The target is a DUF5721 family protein from Lachnospiraceae.

Target sequence: MTSLTIADIKDFTGKLFLAEVFDNFLTTEAEFSTTFQVTLDGHLLEREKDCPDEYVRWKKIRPLAFQIIKGKQLPKSFHIVFKLAGENVPRTLQSMGVPFTEEDVAGLYLNIRYENHQIYCVTGCSLRTFSLDKSLEKEWDEVIKRFLRHHQIPFEEA

Starting nanobody, numbered sequentially rather than by an antibody scheme: EVQLQASGGGLVQAGGSLRLSCAASGRTFGIFVMAWFRQAPGKEREFVTAIRRDDGYTSYTDSVKGRFTISRDNAKNTVYLEMNSLKPEDTAVYYCATQLYPKSQHDYEPEVYDYWGQGTQVTVSS

Computed backbone of the complex, before any changes:
Amino acid sequence: MTSLTIADIKDFTGKLFLAEVFDNFLTTEAEFSTTFQVTLDGHLLEREKDCPDEYVRWKKIRPLAFQIIKGKQLPKSFHIVFKLAGENVPRTLQSMGVPFTEEDVAGLYLNIRYENHQIYCVTGCSLRTFSLDKSLEKEWDEVIKRFLRHHQIPFEEA
Amino acid sequence: EVQLQASGGGLVQAGGSLRLSCAASGRTFGIFVMAWFRQAPGKEREFVTAIRRDDGYTSYTDSVKGRFTISRDNAKNTVYLEMNSLKPEDTAVYYCATQLYPKSQHDYEPEVYDYWGQGTQVTVSS
């Protein structure tokens, strides 16, 4: 797990709410605190025959999320929980070189937190097996850093 | 903020059973893991069991496997611990804890939990 502080909040919120940068992530949940509070549960209530997703994609949520937060000022706070989509897990694990298969991995997560006038990207992962090996956690941190750099999102490491 | 209320503890003879419950209230949206830890007098707090939201995966410390069962009622934001074949070594204060968002692959580490209940005493007499 790592916590990355976003250097340019205005640029990041444009990429998050108005661009397609995060669109392929699954969204497990989101919470926005403006003058009122909105919570979004990303669980899909109906499974489509040919769709393995258990959660809605950010692409579908993003226009709604933008309507919630738009205005002269940023909201008081928000938190968005992204999960790496299932079709991307095998390729990502292969690039990591870790001793885990996709069956071992319950999820690879990216938390976006805005609070106290700062945005944090907080990584997370979950295994279906017991292991003292922290390599998945460490390699996922590096994948997220490369993702942010690829999209020209400057950050500071905690 | 999440408030956790643990209950169901008490005095029981060895070989007996107890059922603990932990009800979450307040900001309960996003509860990802609910867990039980225990602390005997003079010892460090130790992991007992956890249940995850995403796939319902359960984990247990070795000394309770086959005797303890964790379950979760997501509609009530409540976790239960069914404790059977109790031993004097199970005597401790039992704490429930929650992780709001997925952070670490190691549910047994207390540092990954955001909120803690006050605990409930379990005493197993010989």

All structures and binding effects described here are model predictions, and experiments might show something different.

## Round 1: Y101G and H106F

The CDR3 edits Y101G and H106F together lowered predicted affinity. In the starting design, Y101 lay against target H79 and N111, while H106 touched target L132 and K134 and hydrogen-bonded to the S131 backbone. The variant could not be placed reliably on the target, and neither edit could be singled out. The starting design remained the parent, the best design so far.

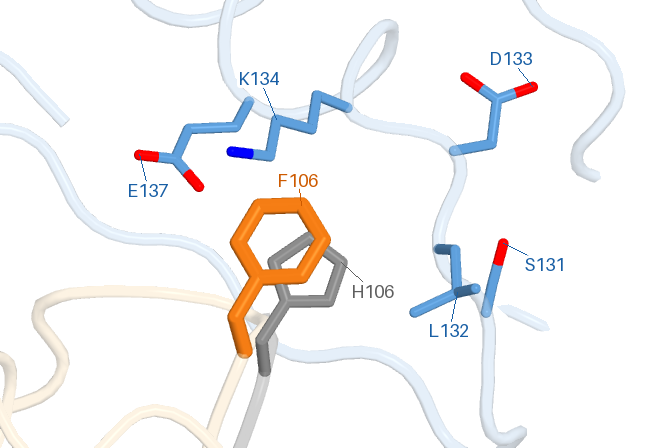
H106F beside target S131 to K134 and E137, with the old side chain gray, the new one orange and target residues blue. These views use one predicted model apiece and draw its polar contacts as dashes; only those that persist from model to model count as bonds in the text.

## Round 2: R53K and H106F

Pairing R53K in CDR2 with H106F in CDR3 was predicted to boost binding. R53 had formed salt bridges with target E29 and D41, and lysine kept the one to E29. F106 gave up the hydrogen bond to target S131 but rested against E137 as well as L132 and K134. A phenyl ring may suit the nonpolar portions of these side chains, although the gain could have come from either edit. Both were carried forward.

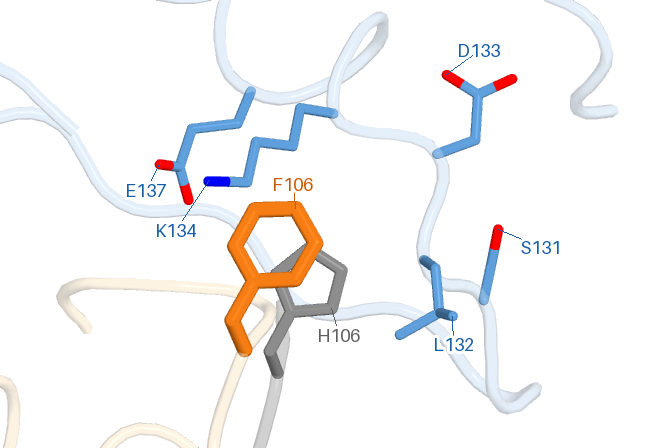
H106F with target S131, L132, K134 and E137.

## Round 3: Y101G

With Y101G alone, the nanobody underperformed the parent in silico. In this parent, the tyrosine lay across target E29, H79 and V81 and hydrogen-bonded to E31, whereas glycine only grazed target N111. Removing the ring probably left this strand surface uncovered, so Y101 was retained.

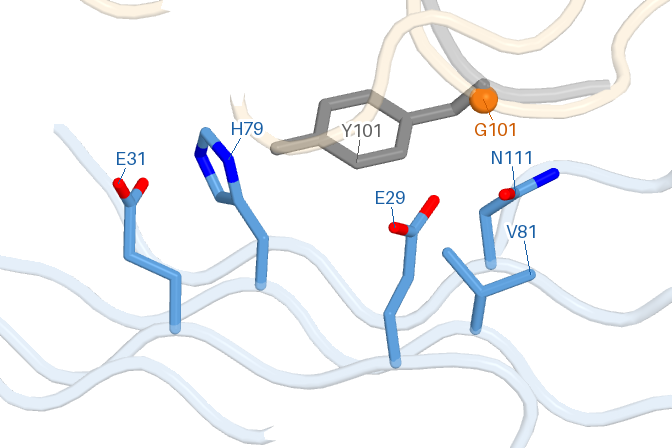
Y101G with target E29, E31, H79, V81 and N111.

## Round 4: G30H and K53D

Predicted affinity fell sharply with G30H in CDR1 and K53D in CDR2. Both positions had faced target E29, G30 lightly and K53 through a salt bridge. The variant had no dependable binding geometry. Aspartate may have been repelled by E29, or histidine may have crowded the site. Neither edit was kept.

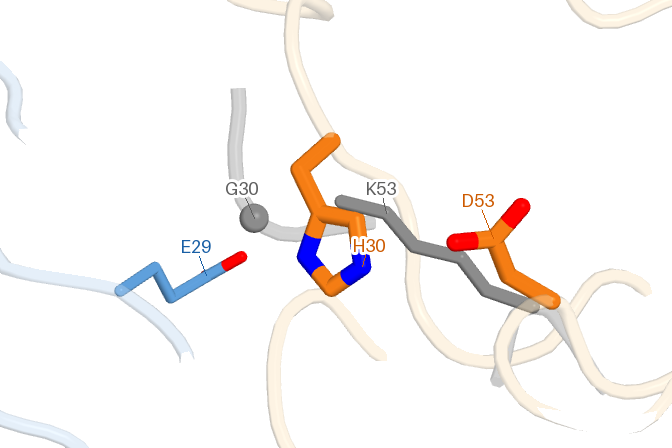
G30H and K53D near target E29, with the variant laid onto the parent's pose.

## Round 5: D107H

The CDR3 edit D107H improved the modelled interface. Neither side chain made a lasting contact with the target, so direct contacts did not explain the result. Elsewhere, binder K103 gained contact with target V122 and a backbone-to-backbone hydrogen bond with C125, while binder Q105 lost its bond to the target D133 backbone. The edit may have acted through the shape or charge of the loop. It joined the parent.

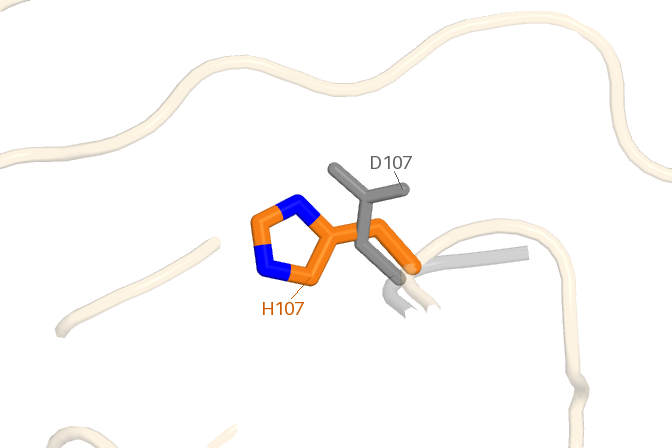
D107H, with no target residue close enough to be drawn.

## Round 6: F32I and K103R

A variant carrying F32I in CDR1 and K103R in CDR3 was predicted to bind far worse. F32 had leaned on target Y109, and K103 had met target M1 and V122 while pairing with the C125 backbone. The new complex was too uncertain to interpret. Either the loss of an aromatic ring or the bulkier tip of arginine could have been responsible, and both edits were dropped.

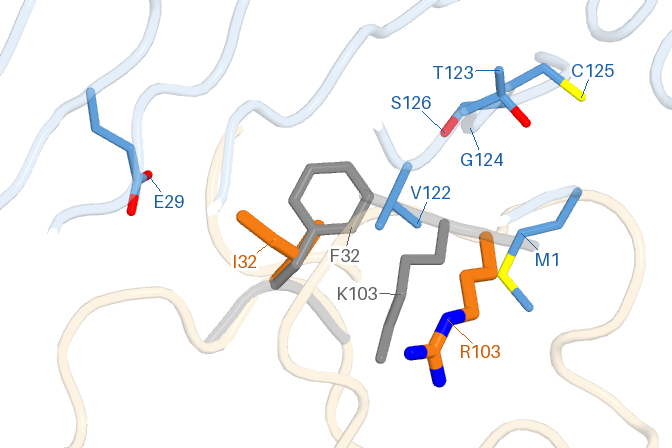
K103R and F32I laid onto the parent's pose, with target M1, E29 and V122 to S126.

## Round 7: Y57I

Y57I in CDR2 made the modelled interface deteriorate greatly. Tyrosine had lain along target loop residues R128 and T129 and hydrogen-bonded to the F130 backbone. Isoleucine, shorter and without a hydroxyl, only brushed R128. Binder K53, D54 and K103 also lost their respective polar links to target E29, Y109 and C125, suggesting that Y57 helped seat the whole nanobody. The parent was unchanged.

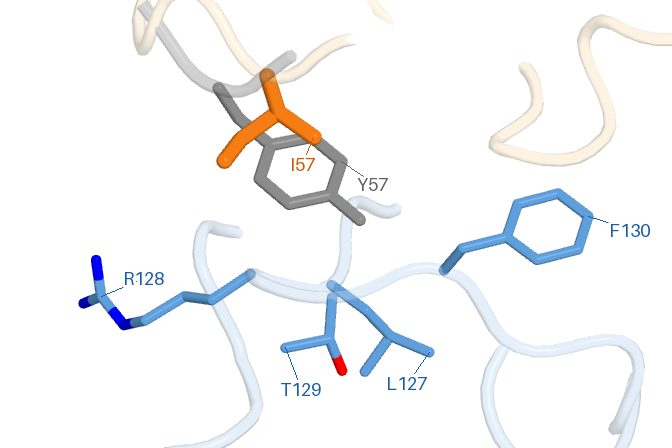
Y57I beside target L127 to F130.

## Round 8: R52N and F106Y

Together, R52N in CDR2 and F106Y in CDR3 were predicted to diminish binding. R52 had reached target S126 and hydrogen-bonded to the L127 backbone, while the shorter asparagine just skimmed target A106 and S126. Y106 added hydrogen bonds to the target backbone at D133 and K134 but lost contact with L132.

Binder D54 gained contact with target Y55 but came near the like charge of target E54, and binder Y57 and K103 both lost contacts. The new hydrogen bonds apparently did not offset these costs, and the pair was discarded.

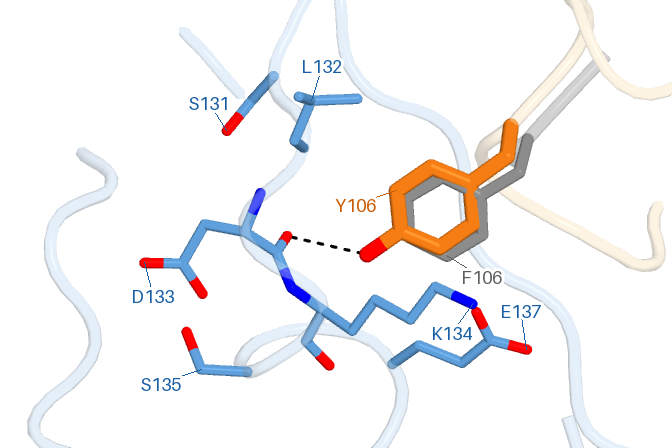
F106Y beside target S131 to S135 and E137.

## Round 9: F32L

On its own, F32L in CDR1 caused a large fall in predicted affinity. Phenylalanine had sat against target Y109, but no trustworthy placement emerged with leucine. Since leucine is also hydrophobic, the flat aromatic shape probably mattered, a reading consistent with round 6. F32 stayed.

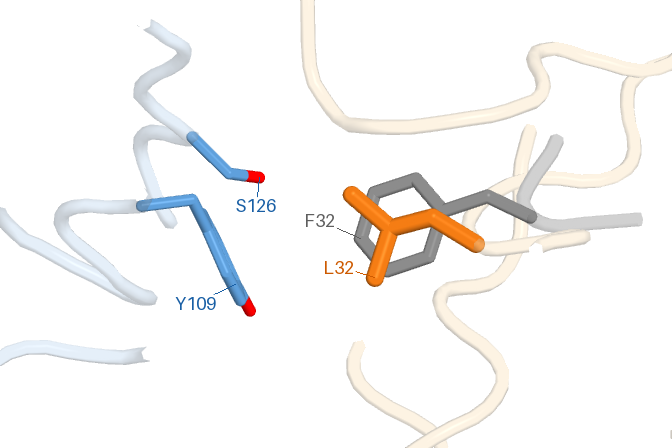
F32L with target Y109 and S126.

## Round 10: F29Y and P102S

The combination of F29Y in CDR1 and P102S in CDR3 underperformed by a wide margin in silico. F29 had covered target E29, E31 and T39. P102 had nestled against target V81 and Y109, with its backbone hydrogen-bonded to N111. The variant's contacts could not be established. Serine may have loosened the loop and removed nonpolar contact, or the tyrosine hydroxyl may have fitted poorly. Neither edit was adopted.

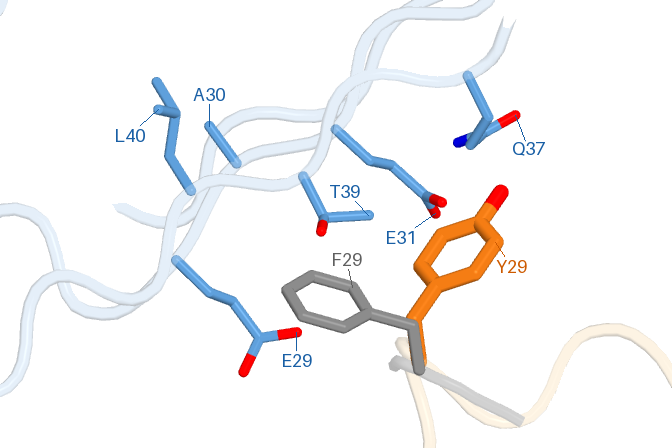
F29Y laid onto the parent's pose, near target E29, E31, T39 and L40.

## Round 11: Y101W and Y108G

Predicted affinity dropped steeply when CDR3 received Y101W and Y108G. Tryptophan still covered target E29, H79 and V81, and hydrogen-bonded to H79 instead of E31. Glycine lost the hold that Y108 had on target F130 and L132. The uncovered hydrophobic patch seemed the likelier cause, though the edits were not tested separately. Both tyrosines were retained.

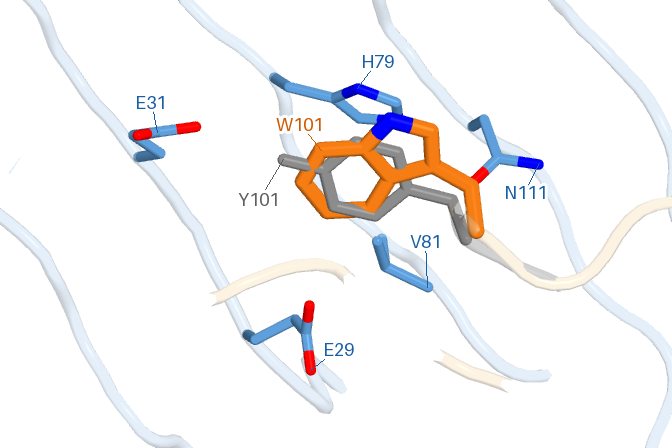
Y101W with target E29, E31, H79 and V81.

## Round 12: P102I and Y108S

With P102I and Y108S in CDR3, the design was predicted to bind much worse, and its position on the target was uncertain. The edits removed both the rigid ring that had met target V81 and Y109 and the aromatic ring that had met target F130 and L132. Either loss could have accounted for the result, and the parent stood.

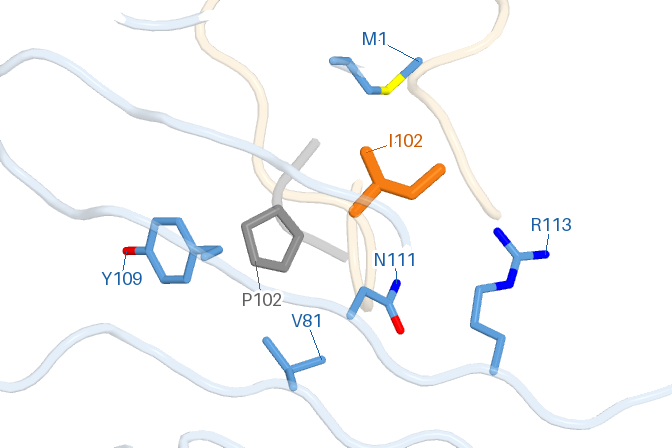
P102I with target M1, V81, Y109, N111 and R113.

## Round 13: Y101F

Y101F in CDR3 lowered predicted affinity. Phenylalanine kept the contacts with target H79 and V81 but lost the contact with E29 and the hydrogen bond to E31. The two side chains differ only by a hydroxyl, which therefore appeared useful at the acidic edge of this patch. The edit was not kept.

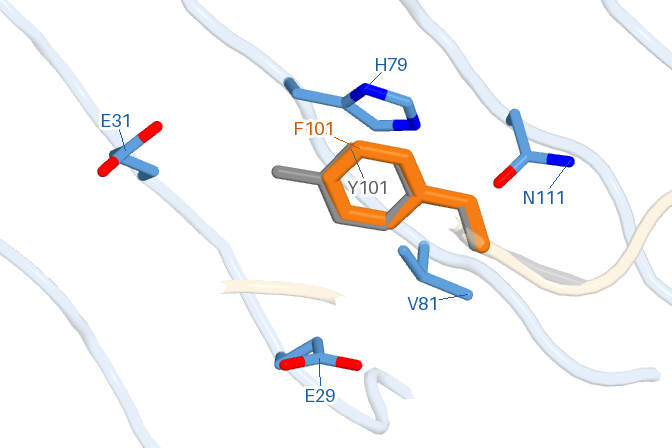
Y101F with target E29, E31, H79 and V81.

## Round 14: Y57D and Y108D

The modelled interface deteriorated severely with Y57D in CDR2 and Y108D in CDR3. The tyrosines had gripped the target loop between R128 and L132, and no reliable complex was obtained without them. Although target R128 is positively charged, short carboxylates were probably poor substitutes for rings, especially beside hydrophobic F130 and L132. Both edits were rejected.

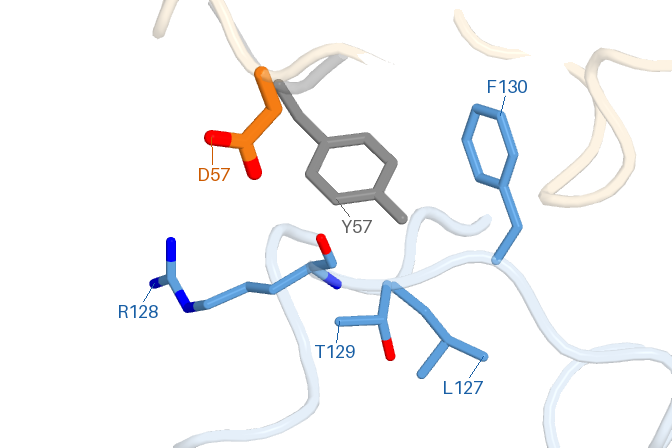
Y57D beside target L127 to F130.

## Round 15: D54Y and Q105M

Predicted affinity rose with D54Y in CDR2 and Q105M in CDR3. D54 had hydrogen-bonded to target Y109, whereas tyrosine lay against Y109, T28 and E29 and hydrogen-bonded to the latter two. It also removed a negative charge near an acidic surface. Methionine kept glutamine's contacts with target C125 and L127, plausibly suiting these nonpolar residues better, and its backbone hydrogen-bonded to target E137. The separate contributions were unknown, and both edits entered the parent.

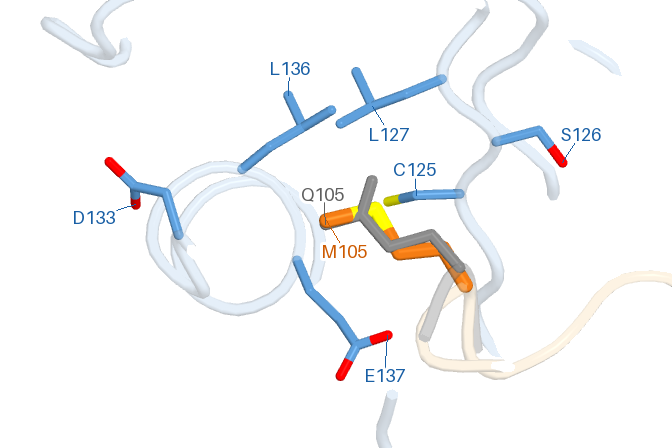
Q105M with target C125, L127, D133, L136 and E137.

## Round 16: G30P

G30P in CDR1 was predicted to diminish binding greatly. Glycine had made only glancing contact with target E29, and the variant could not be positioned with confidence, so contacts offered little explanation. The loop may need a backbone conformation that glycine allows and proline forbids. G30 was retained.

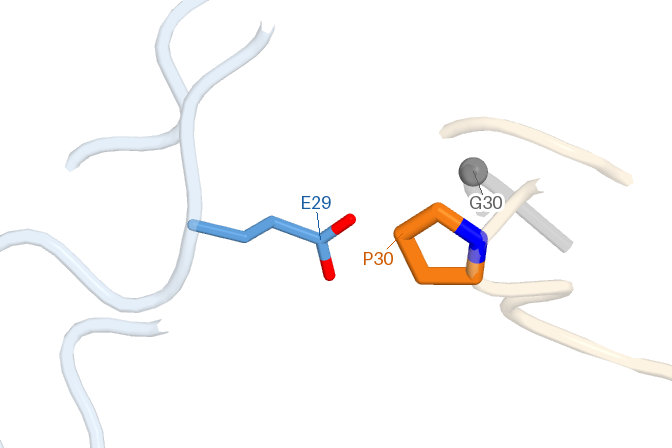
G30P near target E29, with the variant laid onto the parent's pose.

## The final design

The best design carried R53K, D54Y, Q105M, H106F and D107H, and it far outperformed the starting nanobody in silico, with a confidently predicted interface.

Final sequence: EVQLQASGGGLVQAGGSLRLSCAASGRTFGIFVMAWFRQAPGKEREFVTAIRKYDGYTSYTDSVKGRFTISRDNAKNTVYLEMNSLKPEDTAVYYCATQLYPKSMFHYEPEVYDYWGQGTQVTVSS

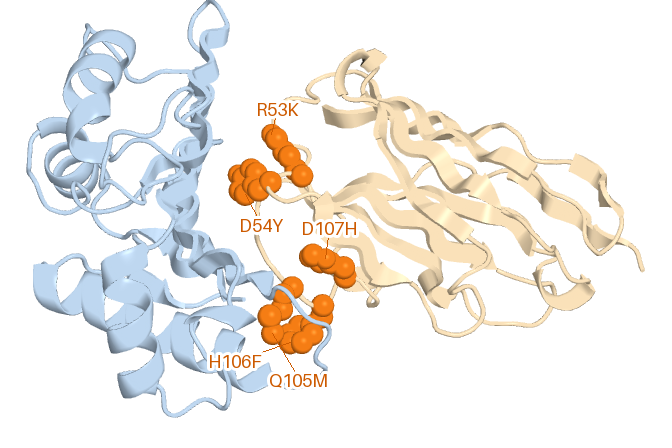
The final complex, with the target pale blue, the binder pale orange and side chains that differ from the start as orange spheres.

The predictions favor a binder that covers the target's strands and the R128 to L132 loop with rings. On the strands, binder F29 meets target E29, E31 and T39, binder Y101 meets target H79 and V81, and binder P102 meets target V81 and Y109. Binder Y57 and Y108 hold the loop. Single edits support tyrosine at 57 and 101 and phenylalanine at 32, although neither the F32 contact nor the Y101 hydrogen bond stood out in the final complex.

Around these rings, the models favor basic side chains at binder 27 and 53 facing target E31 and E29, and an acidic one at 109 facing target K134. Binder R52 and K103 add hydrogen bonds to the target backbone. Tyrosine at 54, methionine at 105 and phenylalanine at 106 are favored on the evidence of paired edits, while histidine at 107 appears to help indirectly.

The predictions argue against small or aliphatic replacements for the aromatic anchors, and against proline at binder 30. Less certainly, since these edits came in pairs, they also disfavor shortening R52, replacing P102 or placing an acid at 53 opposite target E29.